Antibody recognition of an S1 motif domain-containing protein

The target is an S1 motif domain-containing protein from Bacteroidales: MITTMNQQQIYEPKWCYDYWADIERVYPIGSTITCKVTSIKPNYAFFKTKEGLTCFLGKDKISSPWRITNLTQVLSSDIEYECSVSGYNFEKRGLVIALNLNH

The starting antibody Fv, numbered sequentially along its heavy (H:) and light (L:) chains, is: VH: EVQLVESGGGLVQPGGSLRLSCATSGYTDDNYETHWVRQAPGKGLEWVASIDSKDGKINYNQRFKGRFTISLDKSKRTAYLQMNSLRAEDTAVYYCASIDYTGVEYWGQGTLVTVSS VL: DIQMTQSPSSLSASVGDRVTITCRASQSVDWFDFKLLHWYQQKPGKAPKVLISYASNLESGVPSRFSGSGSGTDFTLTISSLQPEDFATYYCQHEDESSTTFGQGTKVEIK

This is the structural model for those sequences.
């Protein structure tokens, strides 16, 4: 049973149990992932991958041809984004991501 | 300037229902979210729920076990908190608050809900 | 869920005193450089207002005698020289992806 697992990590059974032990191999720094916004704030946003992995985007990790003062101006709900892995939060079992909006 | 005004508080018996309103003025777009925060007499702040005005995303404090429902009428710029199966411990001042796209917070004056026989 | 415990629950102080209030989270509230912890002030009969965001960012219009510091699980609000208008209740507050939690509050009273 999975009673010791963080609630945020419970999605697909296969992914809930084991992938976090290999997170750096599965999601190496610089790799591309697809994720959707789950929460947008002016200075940060949360995303989720299809596997249910939490991702965090700080405003400082967005590359854009425009000056971005508020993430609500550039992010939309229900849109899939291609992001890159820039780090890990081992305590919360999530990814830190970066977003490139240049062409 | 943004203003929020709560209404709908009052005296209600245990097991009853009540709907609170948060009338919002001063916003020119939908780039804000609305929160309900309550405070029992002599106690601290307790977050209840939130709704995003642009995409309608809702979050709840699980302590209320689905008894409370937040909603939004975009045309009236009014958020609602439907409270069902009320208990004495739900007696509190209920505040609404909004956070705009620049991160600025606005708070209403609060409305008192008293749950008593 | 993350619980926030403030210390002390109340204190008495005189105008001009340095006041320190702490907030301890049951687990880290940080995402790298982002410290998802904020400080609110509430005066009797009034709605709360945010003083400090992201642990240390002073909100517009807030006097410079207020400051915040800390990381991970331990955070501090400091009032360098208490003024008559600072007698209030102070709350720390944490937000995450889907929820918000307040500490139990610290009441600052006139001595």
């Amino acid at each position: 049973m999975i009673t010791t697992m963080n609630q945020q990590q419970i999605y697909e059974p296969k992914w809930c149990y084991d992938y976090w032990a290999d997170i750096e191999r599965v999601y190496p720094i610089g790799s591309t992932i697809t994720c959707k916004v789950t929460s947008i704030k002016p200075n940060y946003a949360f995303f989720k991958t299809k596997e249910g992995l939490t991702c965090f985007l700080g405003k400082d990790k967005i590359s854009s041809p425009w000056r971005i003062t508020n993430l609500t101006q550039v992010l939309s709900s229900d849109i899939e984004y291609e992001c890159s892995v820039s780090g890990y939060n081992f305590e919360k079992r999530g990814l830190v991501i970066a977003l490139n909006l240049n062409h | 300037e943004v203003q929020l005004v709560e209404s709908g508080g009052g005296l209600v018996q245990p097991g009853g229902s009540l709907r609170l309103s948060c009338a919002t003025s001063g916003y020119t777009d939908d780039n804000y979210e609305t929160h309900w925060v309550r405070q029992a007499p002599g106690k601290g702040l307790e977050w209840v729920a939130s709704i995003d005005s642009k995409d309608g995303k809702i979050n709840y404090n699980q302590r209320f076990k689905g008894r409370f429902t937040i909603s939004l009428d975009k045309s009236k710029r009014t958020a609602y908190l439907q409270m069902n199966s009320l208990r004495a411990e739900d007696t509190a001042v209920y505040y609404c608050a909004s956070i705009d796209y620049t991160g600025v917070e606005y708070w209403g004056q609060g409305t008192l809900v008293t749950v008593s026989s | 869920d993350i619980q926030m415990t403030q210390s002390p629950s109340s204190l008495s102080a005189s105008v001009g005193d340095r006041v320190t209030i702490t907030c301890r989270a049951s687990q880290s509230v940080d995402w790298f450089d982002f410290k998802l912890l904020h400080w609110y002030q509430q005066k009797p009969g009034k709605a709360p207002k945010v003083l400090i965001s992201y642990a240390s960012n002073l909100e517009s219009g807030v006097p410079s005698r207020f400051s915040g510091s800390g990381s991970g699980t331990d955070f501090t609000l400091t009032i360098s020289s208490l003024q008559p208008e600072d007698f209030a209740t102070y709350y720390c507050q944490h937000e995450d992806e889907s929820s918000t939690t307040f500490g139990q509050g610290t009441k600052v009273e006139i001595k």

Every structure and binding effect described here is computed rather than measured.

The first round, L:Trp31→Phe/L:Tyr54→Val/L:Glu95→Phe, is predicted to bind far worse. In the parent sequence, L:Trp31 lies against target Phe46, Phe56 and neighbouring residues, L:Tyr54 meets target Asn43 and Tyr44, and L:Glu95 hydrogen-bonds to that same tyrosine. The variant cannot be placed reliably. Smaller side chains and a missing carboxylate plausibly undermine the fit, but their effects cannot be separated.

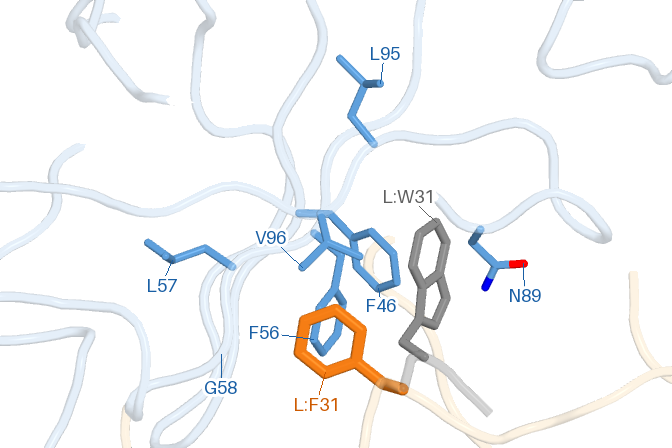
L:Trp31→Phe is overlaid on the parent pose near target Phe46, Phe56 and Asn89, with the old side chain gray, the new one orange and target residues blue. Throughout, dashed lines are the polar contacts of just the one model drawn; some don't hold up in repeat predictions, and the text doesn't count them.

L:Leu36→Tyr/L:Glu97→Asp comes out far behind in the prediction. L:Leu36 originally rests on target Tyr44, while L:Glu97 hydrogen-bonds to target Thr38 and forms a salt bridge with Lys48. No dependable pose emerges, so crowding by tyrosine and the shorter reach of aspartate are only possible explanations.

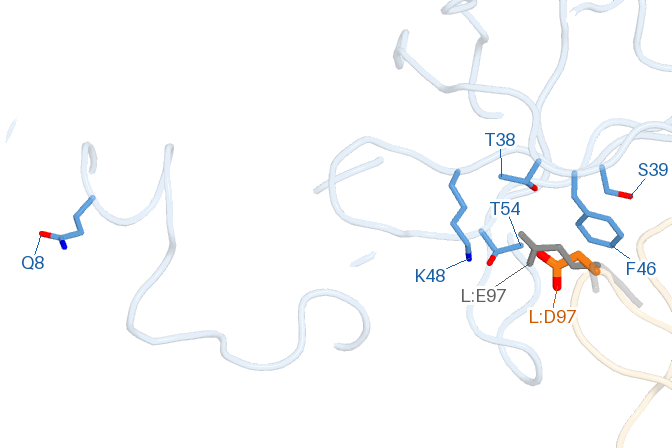
L:Glu97→Asp is shown with target Thr38, Phe46, Lys48 and Thr54.

L:Leu36→Phe/L:Glu95→Asp is expected to hurt. Both original residues touch target Tyr44, and the variant's placement is uncertain. Although hydrophobicity and charge are conserved, the result suggests that side-chain shape or length matters around this ring.

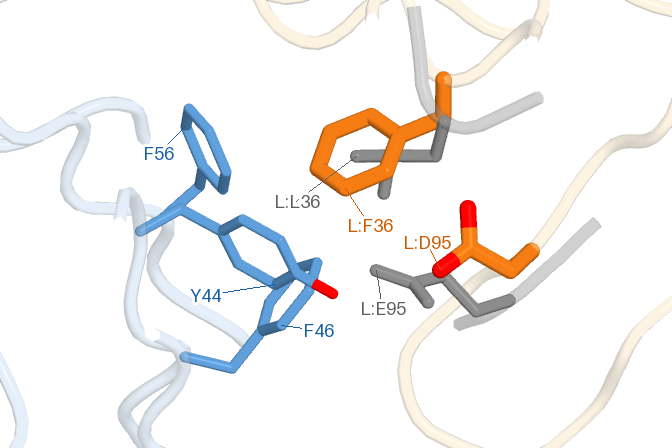
L:Leu36→Phe/L:Glu95→Asp appears beside target Tyr44, Phe46 and Phe56.

H:Lys57→Asn/L:Val29→Leu is predicted to be harmless, with no clear benefit. Either residue at H:57 only grazes target Thr38. L:29 loses a faint contact with target Lys92, while L:Gln27 gains one with target Glu91. These changes look peripheral, and the parent sequence stays.

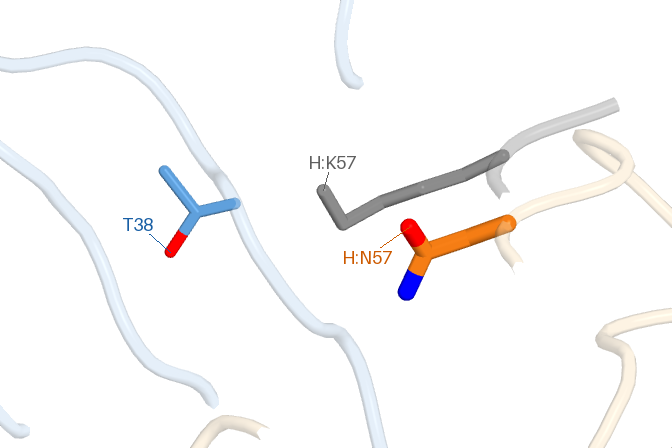
H:Lys57→Asn is drawn with target Thr38.

H:Tyr101→Phe/H:Thr102→Glu/L:Phe34→Tyr comes out level in the prediction and is not kept. H:101 retains its backbone hydrogen bond to target Asn70, and H:102 remains marginal. L:Tyr34 preserves contacts with target Asn43, Phe56 and Gly58 and adds hydrogen bonds to Lys59 and Asp60. Such bonds may merely repay the cost of removing water from polar groups.

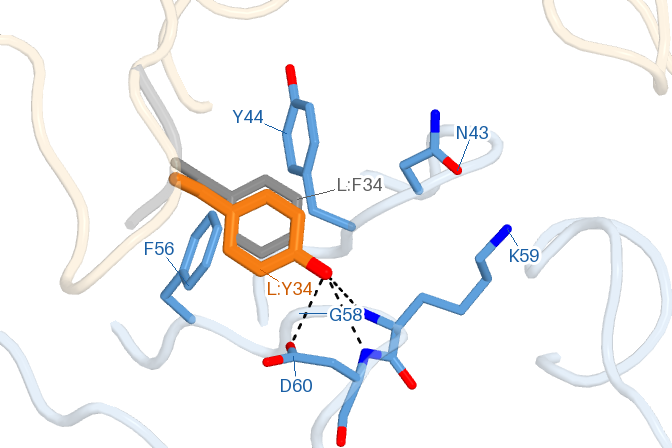
L:Phe34→Tyr is shown among target Asn43, Phe56, Gly58, Lys59 and Asp60.

H:Tyr101→Phe/L:Leu36→Phe underperforms severely in silico. Their original partners are target Asn70 and Tyr44, respectively, but the new contacts cannot be assigned with confidence. H:Phe101 is tolerated in the preceding round, whereas every variant with an aromatic L:36 falls behind, so bulk beside Tyr44 is the likelier problem.

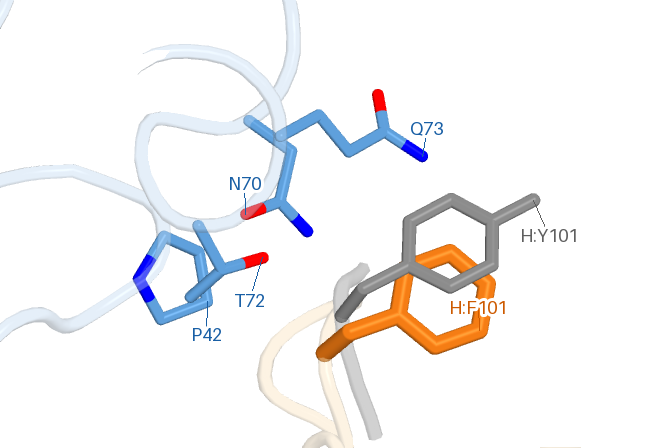
H:Tyr101→Phe appears with target Pro42, Asn70, Thr72 and Gln73.

H:Tyr101→Ser/L:Phe32→Ile is predicted to bind better. Serine, in the third heavy-chain binding loop, keeps the backbone bond to target Asn70 and replaces ring packing with a further hydrogen bond. Isoleucine, in the first light-chain loop, touches target Gly87 and Val96 as phenylalanine does. Neither site appears to need a large ring, though either substitution could supply the gain. Both enter the parent sequence.

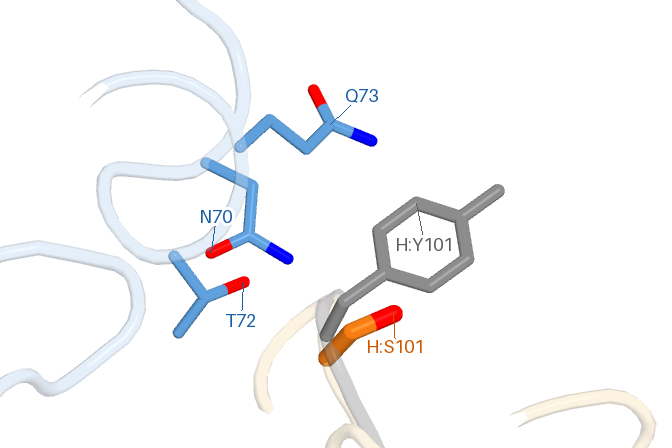
H:Tyr101→Ser is shown near target Asn70, Thr72 and Gln73.

H:Asp55→Asn/L:Ile32→Ser/L:Phe34→Gly is predicted to be very harmful. H:55 still only brushes target Ser77, and L:Ser32 retains target Val96 but loses Gly87. Glycine removes a ring that covers target Asn43, Tyr44, Phe56 and Gly58, and the extra hydrogen bond from H:Ser101 also disappears. Stripping nonpolar surface from two nearby loop positions may be more than the interface can absorb.

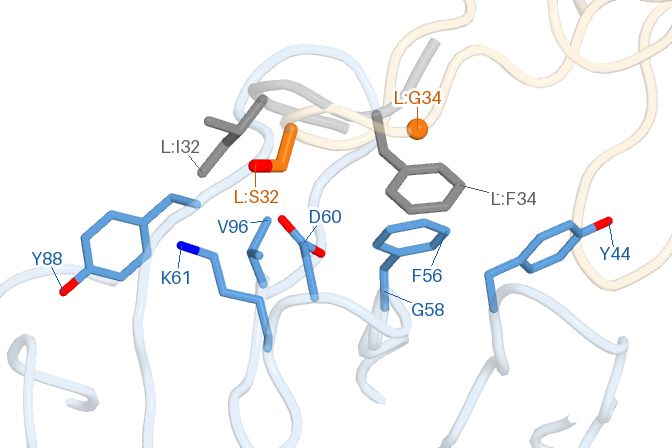
L:Ile32→Ser/L:Phe34→Gly is drawn with target Tyr44, Phe56, Gly58 and Val96.

With L:Ser28→Pro/L:Tyr54→Arg/L:Asp96→Tyr, the antibody is predicted to bind far worse. Proline, which has no amide hydrogen and restricts the backbone, loses serine's backbone bonds to target Glu91 and Lys92. Arginine keeps target Asn43 but leaves Tyr44, and hydrogen bonds from H:Ser101 and L:Glu97 are disturbed. New contacts from L:Tyr96 to target Phe46 and Lys92 apparently cannot compensate.

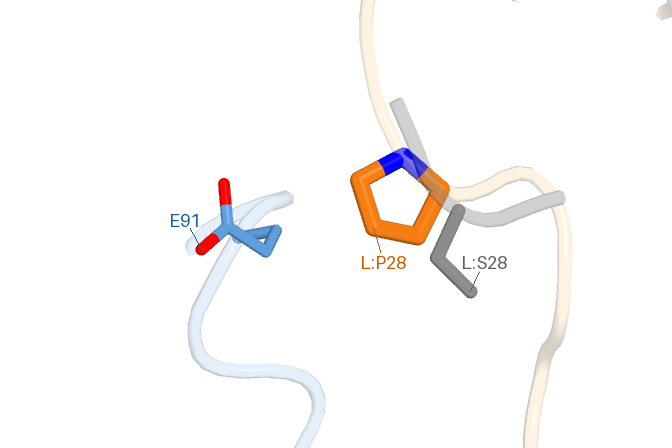
L:Ser28→Pro appears beside target Glu91.

H:Asn31→Gln/L:Gln27→Arg/L:Glu95→Asn is expected to hurt greatly. In the parent sequence these positions graze target Thr72, touch Glu91 and hydrogen-bond to Tyr44, respectively. The variant has no trustworthy pose. Another setback involving L:Glu95 hints that its reach and carboxylate matter, without isolating it as the cause.

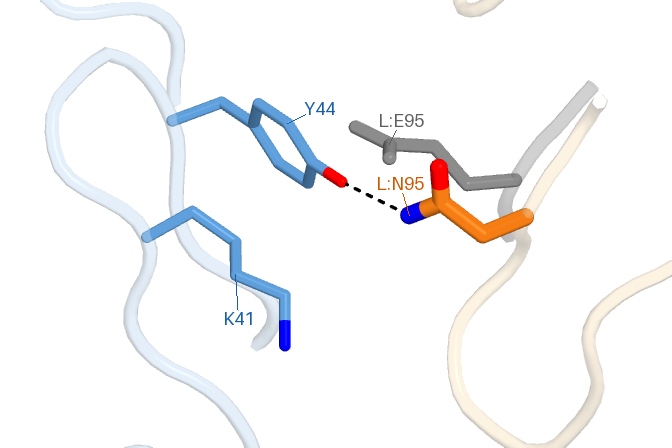
L:Glu95→Asn is shown with target Lys41 and Tyr44.

L:Trp31→Tyr/L:Tyr54→Arg underperforms in silico. L:Tyr31 retains most of tryptophan's partners, exchanging target Gly94 for Val96. L:Arg54 again gives up target Tyr44, and H:Ser101 loses its extra hydrogen bond. A smaller ring at L:31, the missing ring at L:54, or both could account for the decline.

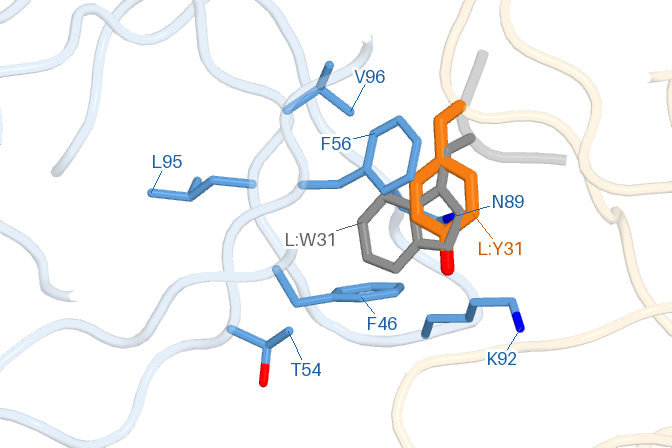
L:Trp31→Tyr is drawn among target Phe46, Phe56, Asn89, Lys92 and Val96.

H:Ser101→Tyr/L:Phe34→Leu is predicted to bind about as well as the parent sequence, which stays. Tyrosine again packs against target Asn70. Leucine loses target Gly58 but still covers Asn43, Tyr44 and Phe56, suggesting that an aliphatic group can serve on this surface.

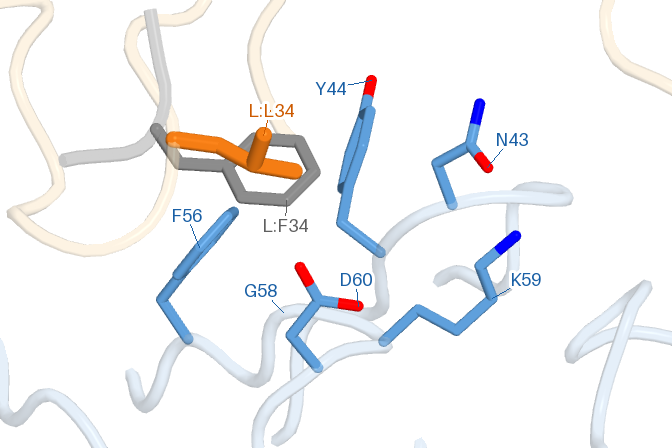
L:Phe34→Leu appears with target Asn43, Tyr44, Phe56 and Gly58.

L:Ser28→Arg/L:Trp31→Tyr/L:Tyr54→His comes out behind in the prediction. Arginine keeps the backbone bond to target Glu91 but not Lys92, and L:Tyr31 again trades target Gly94 for Val96. Histidine scarcely reaches target Asn43 and Tyr44, while L:Glu97 loses its salt bridge. Poorer aromatic coverage and lost polar contacts may both contribute.

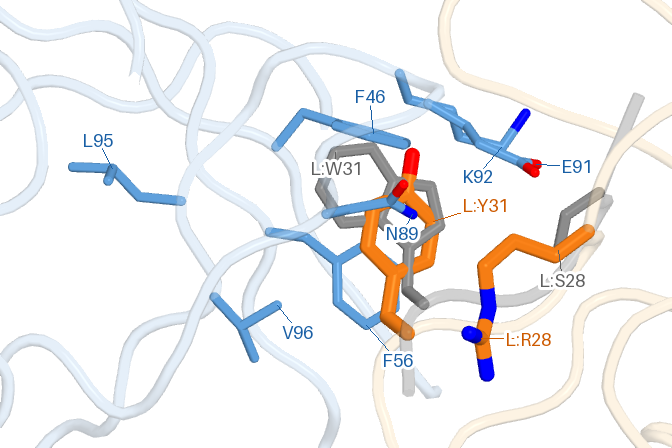
L:Ser28→Arg/L:Trp31→Tyr is shown with target Phe46, Phe56, Glu91 and Lys92.

H:Ser101→Gln/L:His94→Phe is predicted to be harmful. Glutamine keeps the backbone bond to target Asn70 and replaces serine's additional bond with packing, while either residue at L:94 only skims target Lys92. Tyrosine makes the same exchange at H:101 in a neutral round, so these contacts do not explain the result.

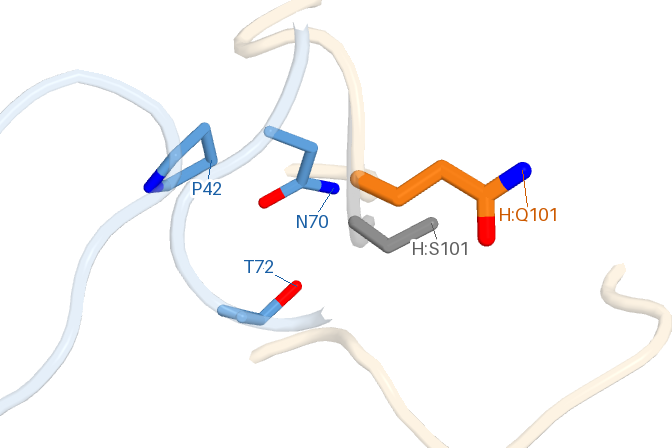
H:Ser101→Gln is drawn near target Pro42, Asn70 and Thr72.

H:Ser101→Asp/L:Phe34→Gly performs about equally in silico and is not carried forward. Aspartate retains only the backbone bond to target Asn70, and glycine again surrenders the ring's packing. However, L:Asp33 gains a salt bridge to target Lys61, which may offset this and other losses. Removing L:Phe34 is thus not always costly, which casts some suspicion on L:Ser32 in the earlier glycine variant.

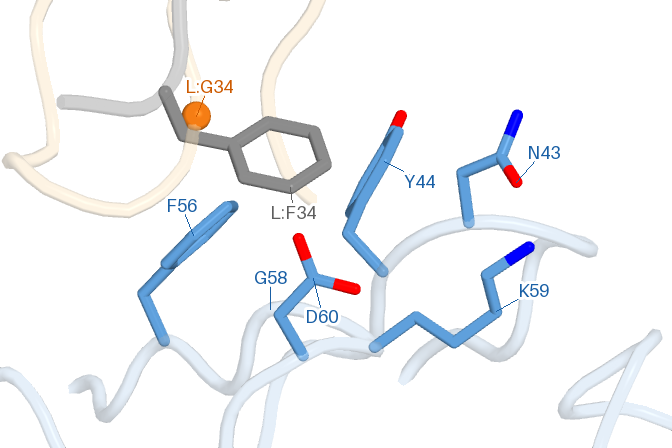
L:Phe34→Gly appears among target Asn43, Tyr44, Phe56 and Gly58.

H:Ser101→His/L:Ile32→Leu outperforms the parent sequence in silico and replaces it. Histidine keeps the backbone bond to target Asn70 without serine's extra bond, and leucine touches target Val96 but no longer Gly87. L:Ser28 also loses its bond to target Lys92. The contacts offer no clear reason for the gain, but suggest that serine's extra bond is dispensable.

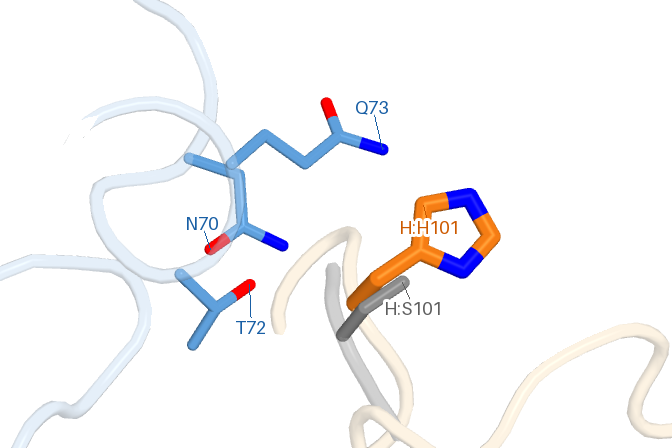
H:Ser101→His is shown with target Asn70, Thr72 and Gln73.

H:Lys54→Arg/H:Asp100→Ile/L:Leu32→Ala is expected to help, and all three substitutions are kept. Where lysine has no stable contact, arginine lies against target Thr72 and hydrogen-bonds to the backbone of Thr72 and Leu75, a role suited to its guanidinium group. Nearby, H:Asp55 now bonds to target Ser77 and H:Lys57 settles against target Thr38. H:Ile100 remains marginal, and L:Ala32 still touches target Val96. Engagement of the second heavy-chain loop is a plausible explanation, although no substitution is tested alone.

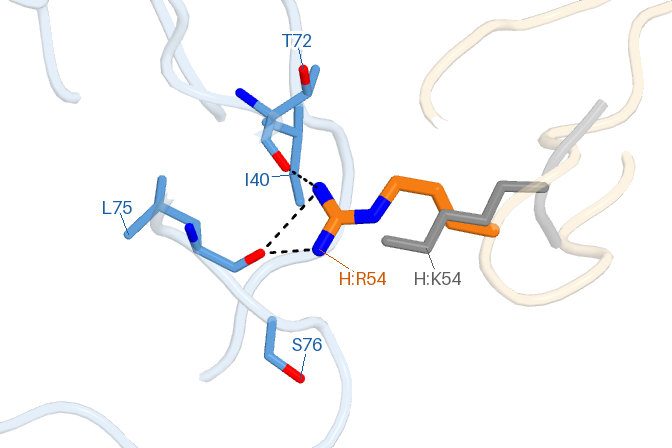
H:Lys54→Arg is drawn with target Ile40, Thr72, Leu75 and Ser76.

The best design overall carries H:Lys54→Arg/H:Asp100→Ile/H:Tyr101→His/L:Phe32→Ala. It has a confidently modelled interface and is predicted to bind far better than the starting antibody. Its sequence is: VH: EVQLVESGGGLVQPGGSLRLSCATSGYTDDNYETHWVRQAPGKGLEWVASIDSRDGKINYNQRFKGRFTISLDKSKRTAYLQMNSLRAEDTAVYYCASIIHTGVEYWGQGTLVTVSS VL: DIQMTQSPSSLSASVGDRVTITCRASQSVDWADFKLLHWYQQKPGKAPKVLISYASNLESGVPSRFSGSGSGTDFTLTISSLQPEDFATYYCQHEDESSTTFGQGTKVEIK

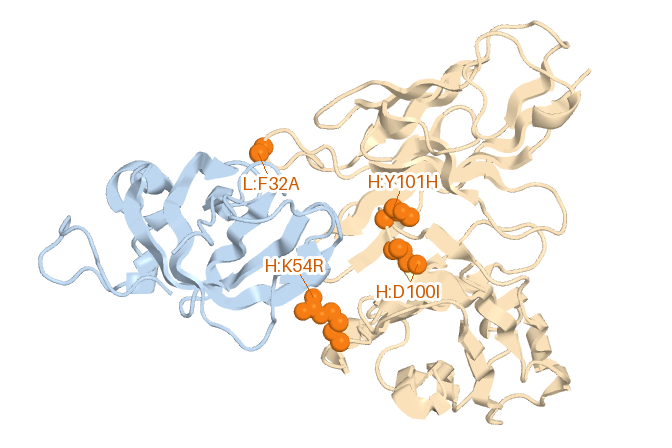
The final complex shows the target in pale blue and the antibody in pale orange, with side chains that differ from the start as orange spheres.

Against this target, the predictions favor a light chain that covers the aromatic surface of target Tyr44, Phe46 and Phe56. That means the broad ring of L:Trp31 against the phenylalanines, with aliphatic L:Leu36, aromatic L:Tyr54 and hydrogen-bonding L:Glu95 around the tyrosine. Acidic L:Glu97 and H:Glu33 pair with target Lys48 and Lys41, while the backbone at L:28 and L:30 bonds to the target stretch from Asn89 to Lys92. The favored heavy chain extends the interface through a long hydrogen-bond donor, H:Arg54, and its neighbour H:Asp55.

There is more freedom at H:101, which bonds through its backbone, and at L:34, while the improved designs all place an aliphatic residue at L:32 against target Val96. The predictions disfavor variants with aromatic bulk at L:36, smaller rings at L:31, replacements for L:Tyr54 or L:Glu95, a shorter acid at L:97, proline at L:28 or serine at L:32. Because every round combines substitutions, each of these preferences is an inference.